Stepwise mutation of a minibinder against ribosomal protein uL18

The target is large ribosomal subunit protein uL18 from Anaplasma phagocytophilum.

Target sequence: MSLFDLKRAERRRRRVRLKLRSLSSIRLSVFKSNRHFYAQLIDDEAGRTVAAASTLESEVLAVASRRVNAGAVKIVAKLLAERISGLDAAYRKFVFDRGSYRYMGVVAAFADELRSLGFEF

Starting binder sequence: QEGLEIAEENLKMMQRADPEEAKELGRYIMRQFSPRVLRNLVRLMREAQAKGELKSDDDEIAPDLEEKVAQ

Predicted starting complex, target first:
Amino acid sequence: MSLFDLKRAERRRRRVRLKLRSLSSIRLSVFKSNRHFYAQLIDDEAGRTVAAASTLESEVLAVASRRVNAGAVKIVAKLLAERISGLDAAYRKFVFDRGSYRYMGVVAAFADELRSLGFEF
Amino acid sequence: QEGLEIAEENLKMMQRADPEEAKELGRYIMRQFSPRVLRNLVRLMREAQAKGELKSDDDEIAPDLEEKVAQ
């Protein structure tokens, strides 16, 4: 068993403890392209997306062009926050799964706005 | 219903995406989700394809998803 396997096992044990509090199984996943920004809050234990928002929605399209910019992603963050706020309070704390994106530009603008709305990640 | 709702939401994202986004979105999806979720997505895509409801760009991605799941 490699060192990587041992570290993975240790991280899994921590996740099991946090799963009793529903924190480690809930992740905010984002996809960014030149034209659009998608965000979804995923509960991997339940196997469902519990909330999602994107720049393709009519609320965002009505006030923003089909370009991904800081203004557009802040609207996406507000929509997502509204949709999460109607759910179990456990969904207000999660892990940010930004994949290979750096924490800068529109990704940072989205995340900072969502944090300012009271979400912890 | 394990992973079915995740698969359904991601099919909606693919169906709404511009043709130029299709491959990039497909790669994102393949990296983000477990084989179980991806199998559900492939099944949903094939069902949509059989009904003539799958866009040609998404139809081109389905084989890549099937290959990933078969790994």
């Amino acid at each position: 068993m490699s060192l990587f396997d041992l570290k993975r096992a240790e991280r899994r044990r921590r996740r099991v403890r946090l799963k009793l509090r529903s924190l480690s199984s809930i992740r905010l996943s984002v996809f960014k392209s030149n034209r659009h920004f998608y965000a979804q809050l995923i509960d991997d234990e339940a196997g469902r997306t519990v909330a999602a928002a994107s720049t393709l929605e009519s609320e965002v399209l009505a006030v923003a062009s089909r370009r991904v910019n800081a203004g557009a992603v802040k609207i996406v963050a507000k929509l997502l926050a509204e949709r999460i706020s109607g759910l179990d309070a456990a969904y207000r704390k999660f892990v940010f799964d930004r994949g290979s994106y750096r924490y800068m530009g529109v990704v940072a603008a989205f995340a900072d706005e969502l944090r300012s709305l009271g979400f912890e990640f | 219903q394990e992973g079915l709702e995740i698969a359904e939401e991601n099919l909606k994202m693919m169906q709404r995406a511009d043709p130029e986004e299709a491959k990039e979105l497909g790669r994102y999806i393949m990296r983000q989700f477990s084989p179980r979720v991806l199998r559900n997505l492939v099944r949903l895509m094939r069902e949509a394809q059989a009904k003539g409801e799958l866009k040609s760009d998404d139809d081109e991605i389905a084989p890549d998803l099937e290959e990933k799941v078969a790994q």

All structures and binding outcomes below come from computational prediction, and none has been measured.

Step 1. Q32->G is predicted to impair binding severely, so the starting design remains the running best. Binder Q32, in helix 2, hydrogen-bonds to target R27 and S29 through its side chain and to R27 through its backbone. Glycine removes that side chain and tends to loosen helices, either of which may explain why this particular sequence cannot be placed reliably on the target.

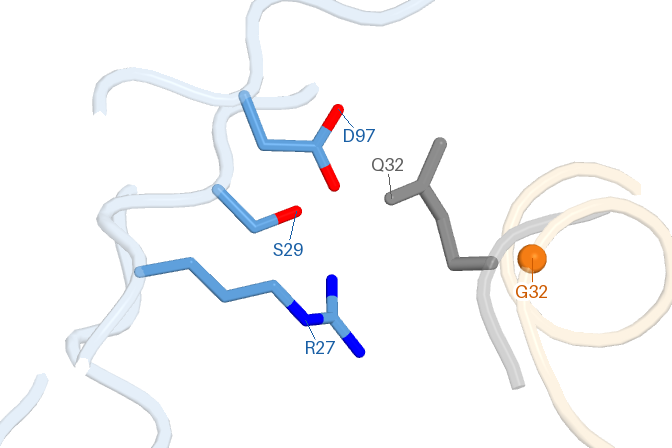
Binder Q32->G beside target R27, S29 and D97, with the old side chain in gray, the new residue in orange and target residues in blue. Each close-up shows one of several predicted models, with close polar atoms joined by dashes; the description keeps to bonds found in a majority of the models.

Step 2. Q1->L + A17->Y + E21->Q gives a large predicted loss. Binder loop residues Q1 and A17 only graze the target, whereas E21 in helix 2 hydrogen-bonds to target S33 and rests against H36. No dependable complex emerges; the lost charge or the bulky tyrosine could be responsible.

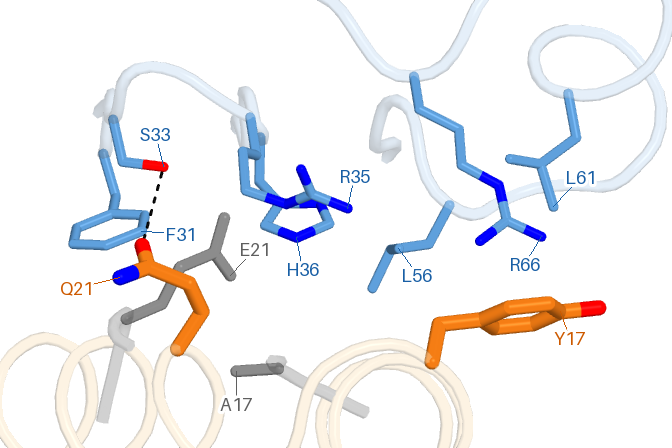
E21->Q and A17->Y near target S33, R35, H36 and L56.

Step 3. E24->A + L25->A is predicted to diminish binding. Both original helix 2 side chains lie against the aromatic ring of target F31. Shortening them together plausibly leaves too little nonpolar surface to cover the ring, although the variant's placement is uncertain.

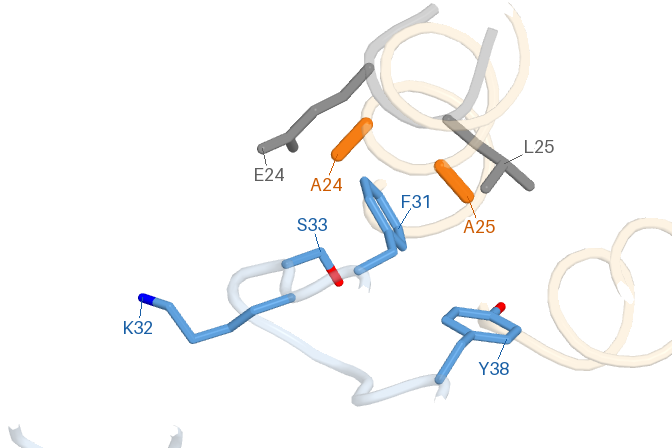
E24->A + L25->A, overlaid on the earlier pose, near target F31 and Y38.

Step 4. For G3->Y + R16->K + A17->P, the result is a predicted loss. Binder G3, in the N-terminal loop, makes a backbone hydrogen bond with target G47, and R16 in helix 1 leans on target L56, which binder A17 only brushes. Replacing glycine and introducing proline both restrict the backbone, but without a reliable complex the cause stays open.

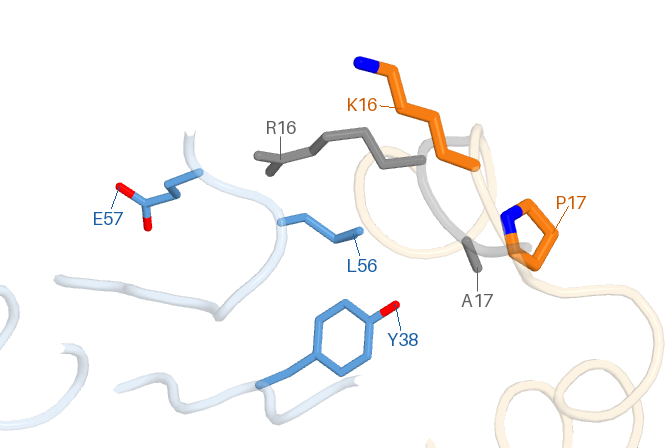
R16->K and A17->P beside target Y38, L56 and E57.

Step 5. E21->D + E24->A + Q32->G is predicted to improve binding, and all three helix 2 mutations enter the running best. The shorter D21 keeps the charge and the hydrogen bond to target S33, but gives up packing against S33 and H36. Binder A24 still touches target F31, and G32 retains only the backbone bond to target R27. These contacts do not explain the gain. Q32->G is costly alone in step 1, so its effect appears to depend on the accompanying mutations.

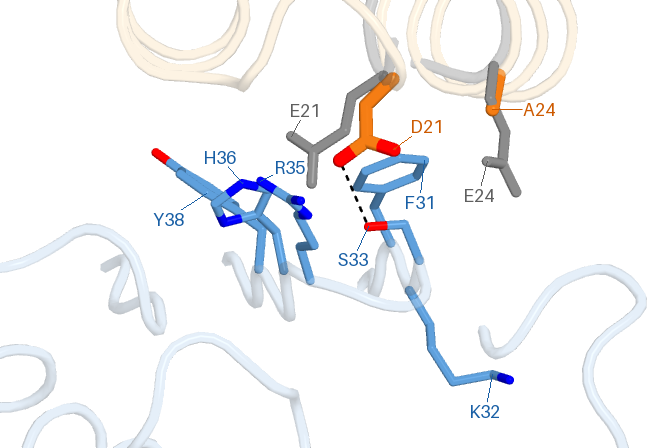
E21->D and E24->A with target F31, S33, R35 and H36.

Step 6. I6->S + D21->L + Y28->W is predicted to diminish binding sharply, leaving no credible docked structure. Binder I6, in helix 1, sits against target I42, G47 and R48. In helix 2, D21 bonds to target S33, while Y28 bonds to target S29 and covers V30 and F31. Serine sheds nonpolar bulk, leucine lacks the carboxylate and tryptophan lacks the hydroxyl, so each could contribute.

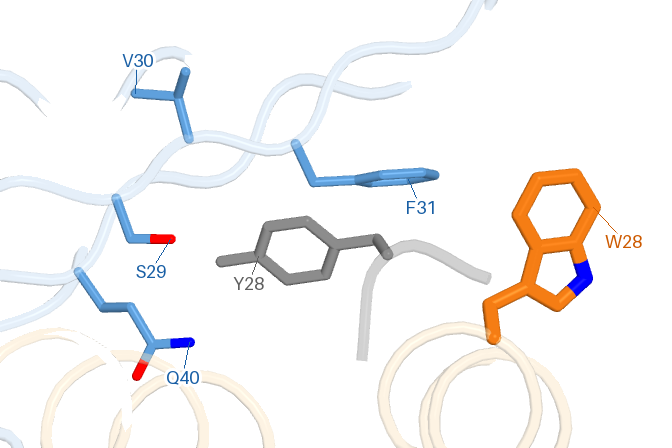
Y28->W, overlaid on the earlier pose, near target S29, V30, F31 and Q40.

Step 7. E9->S + M13->I + L25->R brings a steep predicted loss. In helix 1, binder E9 hydrogen-bonds to target Y38 and touches Y38, T49 and A52, while M13 also rests on Y38. The variant's binding mode is unresolved. Putting a charge where binder L25 meets target F31 may be unfavorable, as may exchanging flexible methionine for branched isoleucine.

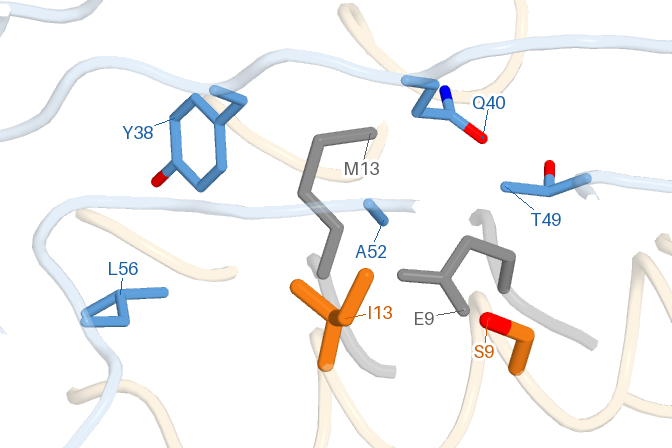
E9->S and M13->I beside target Y38, T49, A52 and L56.

Step 8. D21->N alone is predicted to impair binding greatly, and the binder no longer docks convincingly. Asparagine matches aspartate in size and could in principle still hydrogen-bond to target S33, but it is neutral. The negative charge therefore seems to matter, perhaps by strengthening that bond or complementing nearby target R35.

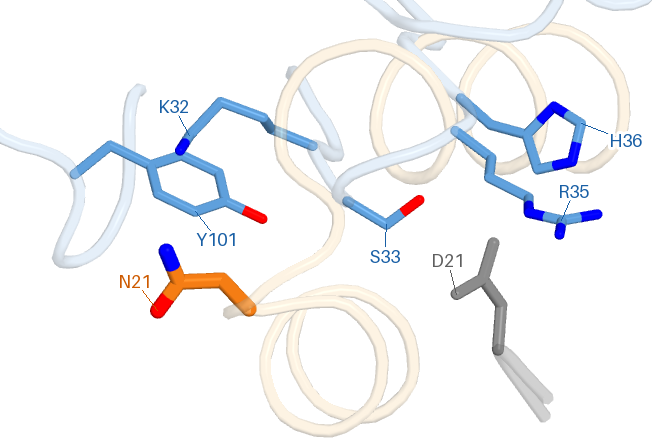
D21->N, overlaid on the earlier pose, near target K32, S33, R35 and H36.

Step 9. With I6->N, the predicted loss is large and no clear binding mode remains. Isoleucine offers a hydrocarbon surface to target I42, G47 and R48. A polar amide probably suits this patch poorly, a reading that also fits the serine in step 6.

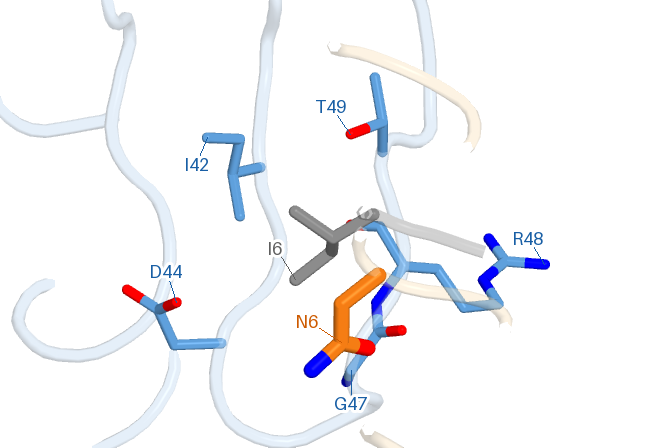
I6->N, overlaid on the earlier pose, near target I42, G47 and R48.

Step 10. A17->L is predicted to boost binding and joins the running best. Alanine in this binder loop scarcely reaches target L56, whereas leucine packs against both H36 and L56, probably filling unused space. Binder M13 also gains contact with target L56, and Y28 bonds to the backbone of target V30. The gain comes although binder D18 and E20 lose salt bridges to target R66 and R35, respectively, and D18 stops packing against H36.

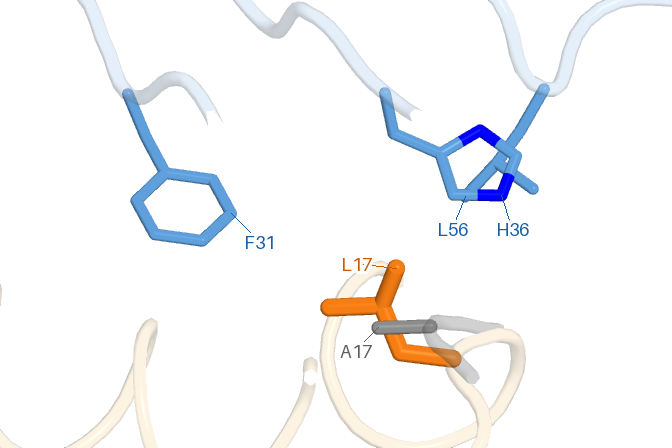
A17->L near target F31, H36 and L56, with the old binder overlaid on the new pose.

Step 11. M14->L + L25->A produces a heavy predicted loss, with no trustworthy complex. Binder M14 in helix 1 has no persistent target contact, while L25 lies on target F31. Reduced cover of that ring is a likely cause, though an effect of M14->L on the binder's own fold cannot be excluded.

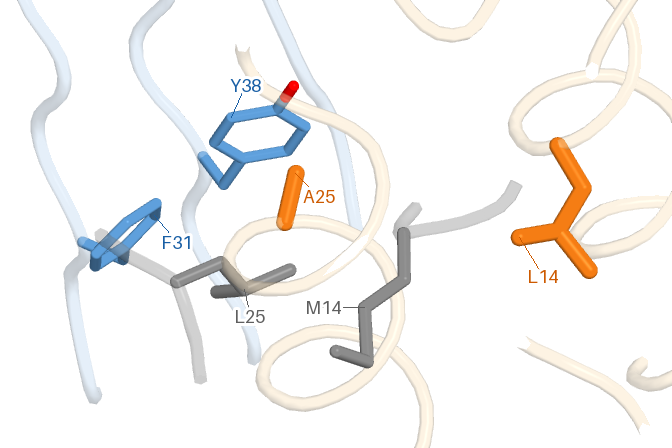
L25->A and M14->L with target F31 and Y38.

Step 12. Y28->H + G32->Q + K51->S is predicted to impair binding markedly. Binder H28 keeps the bond to target S29 and the contact with F31, but loses both the packing and the hydrogen bond at V30. Binder Q32 makes a backbone bond to target R27, which G32 now only skims, and position 51 in helix 3 has no steady contact either way. Binder I6 and E9 also slip off target I42 and T49, respectively. The smaller ring may span its site less well, but it is not tested alone.

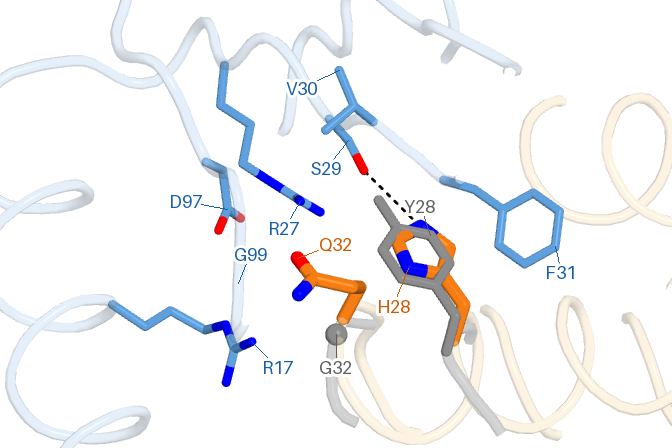
Y28->H and G32->Q beside target R27, S29, V30 and F31.

Step 13. E9->A + L25->A + M30->R leads to a large predicted loss and an undefined placement. The alanines remove side chains that engage target Y38 and T49 (binder E9) and target F31 (binder L25), while M30 in helix 2 has no lasting target contact. The recurrence of L25 mutations in losing variants suggests that this leucine matters, without isolating it.

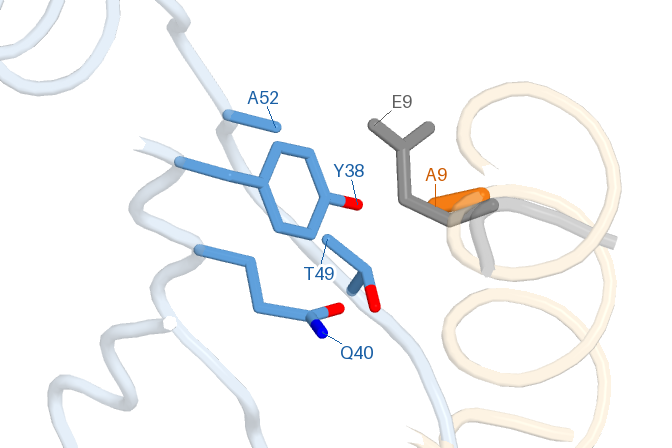
E9->A, overlaid on the earlier pose, near target Y38, T49 and A52.

Step 14. M14->L + G32->R + P35->R is predicted to diminish binding. Binder R32 forms a backbone hydrogen bond to target R27, and binder positions 14 and 35 make no steady contact before or after. Binder E5 gains a salt bridge to target R48, and D21 meets target H36, so the contacts do not account for the loss. Added positive charge may be unwelcome near this arginine-rich target.

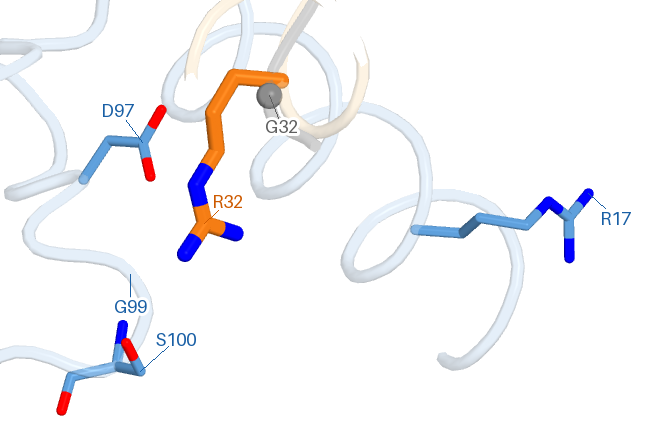
G32->R near target R17, D97, G99 and S100.

Step 15. E5->L + E67->H yields a predicted gain, and both mutations pass into the running best. Binder L5 lies along target R48 as the glutamate does, while position 67 in helix 4 stays out of steady contact. The pose shifts, and the backbones of binder G3, L4 and I6 gain hydrogen bonds to target R48, T49 and G47, respectively. This closer N-terminal pairing may outweigh the loss of binder M13's contact with target L56 and Y28's bond to target V30.

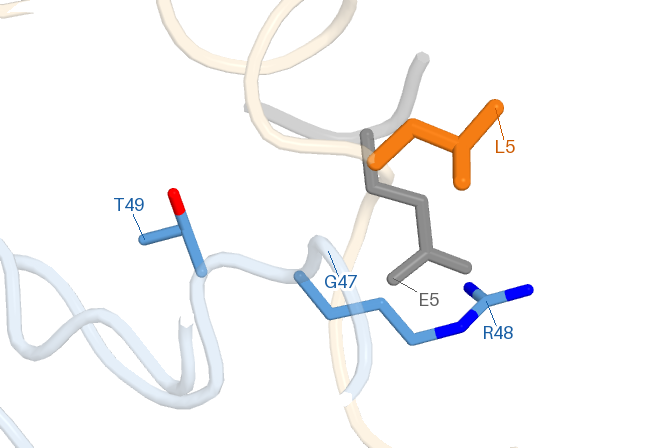
E5->L beside target G47, R48 and T49.

Step 16. E2->Q + E9->A + D18->S is predicted to improve binding and becomes the running best. Binder Q2 settles on target L87, which E2 only brushes. Binder A9 keeps the contact with target T49 and adds a backbone bond to Y38, while M13 reaches target S54 and L56. In the loop, binder S18 gives up the aspartate's salt bridge to target R35 and hydrogen bond to H36. Closer packing may compensate, but no single mutation can be credited.

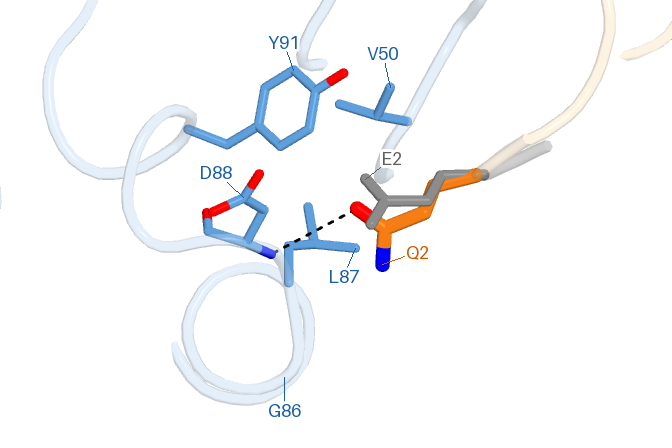
E2->Q near target V50, L87, D88 and Y91.

Step 17. L4->A + A9->R + Y28->L causes a severe predicted loss, and the complex cannot be modelled with confidence. Binder L4 bonds to target T49 through its backbone, which alanine could preserve. Arginine may crowd the site where binder A9 meets T49. Leucine at binder position 28 can supply neither tyrosine's hydrogen bonds to target S29 and Q40 nor its aromatic face against V30 and F31.

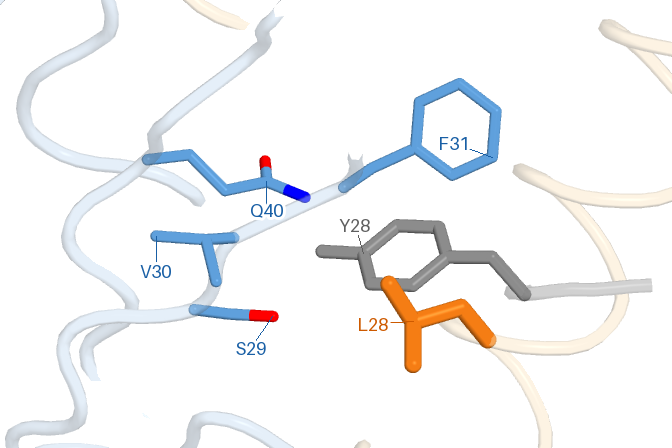
Y28->L with target S29, V30, F31 and Q40.

Step 18. L5->Q is predicted to impair binding. Glutamine still rests on target R48, but binder Q1 loses its hydrogen bond and packing there, and Q2 leaves target L87. A nonpolar residue at position 5 may hold the N-terminal loop in place better, consistent with step 15.

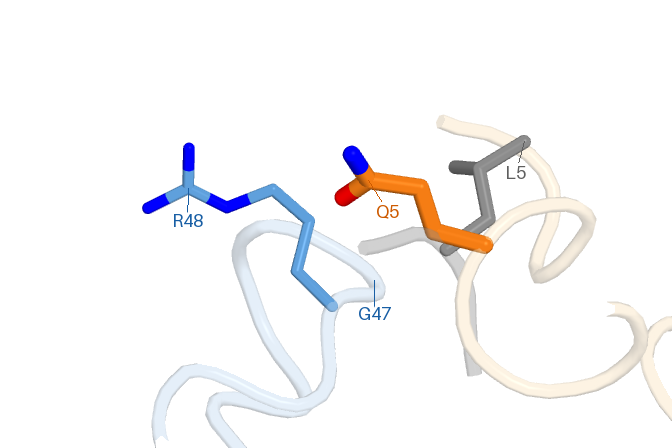
L5->Q beside target G47 and R48.

Step 19. L5->R + N10->V + A24->I is predicted to diminish binding strongly. Arginine puts a like charge beside target R48, valine removes the helix 1 amide that bonds to target Q40, and isoleucine adds bulk where binder A24 meets target F31. Each is a plausible cause, and no reliable structure is available to distinguish them.

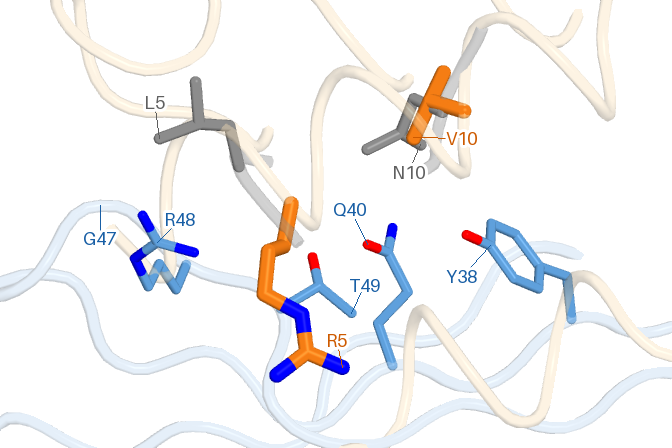
L5->R and N10->V, overlaid on the earlier pose, near target Y38, Q40 and R48.

The overall best is the design from step 16, a large predicted gain over the start with a confidently modelled interface. It carries E2->Q + E5->L + E9->A + A17->L + D18->S + E21->D + E24->A + Q32->G + E67->H.

Final binder sequence: QQGLLIAEANLKMMQRLSPEDAKALGRYIMRGFSPRVLRNLVRLMREAQAKGELKSDDDEIAPDLEHKVAQ

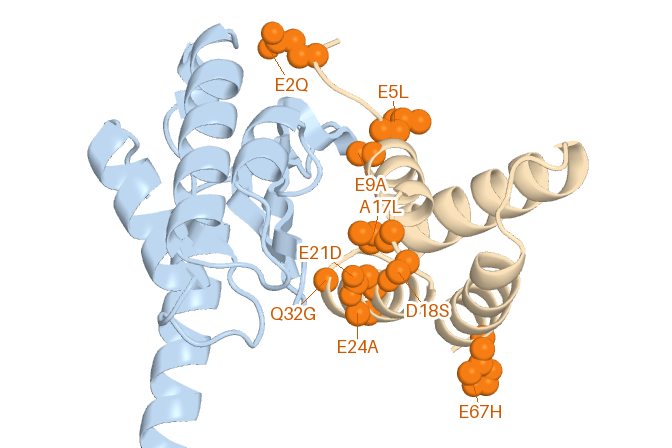
The final complex, with the target in pale blue, the binder in pale orange and side chains that differ from the start as orange spheres.

Against this target, the predictions favor a binder whose N-terminal backbone pairs with target G47 to T49, supported by nonpolar side chains at binder positions 5 and 6. A polar amide at either position is enough for a predicted loss. Along helix 1, the favored design places small A9 against target T49, hydrogen-bonding N10 at target Q40 and flexible M13 across target Y38, S54 and L56, though none is tested alone. In the following loop, leucine is preferred to alanine at binder position 17, next to target H36.

In helix 2, the predictions favor an acidic residue at binder position 21, facing target S33. Combined mutations also point to leucine at 25 against target F31, and to tyrosine at 28, which covers target V30 and F31 while bonding to S29 and Q40. Binder positions 24 and 32 can be small in the company of D21. The changes to avoid are neutralizing position 21, making 5 or 6 polar and, less certainly, replacing L25 or Y28 or introducing arginine, which appears as a mutation only in variants with predicted losses.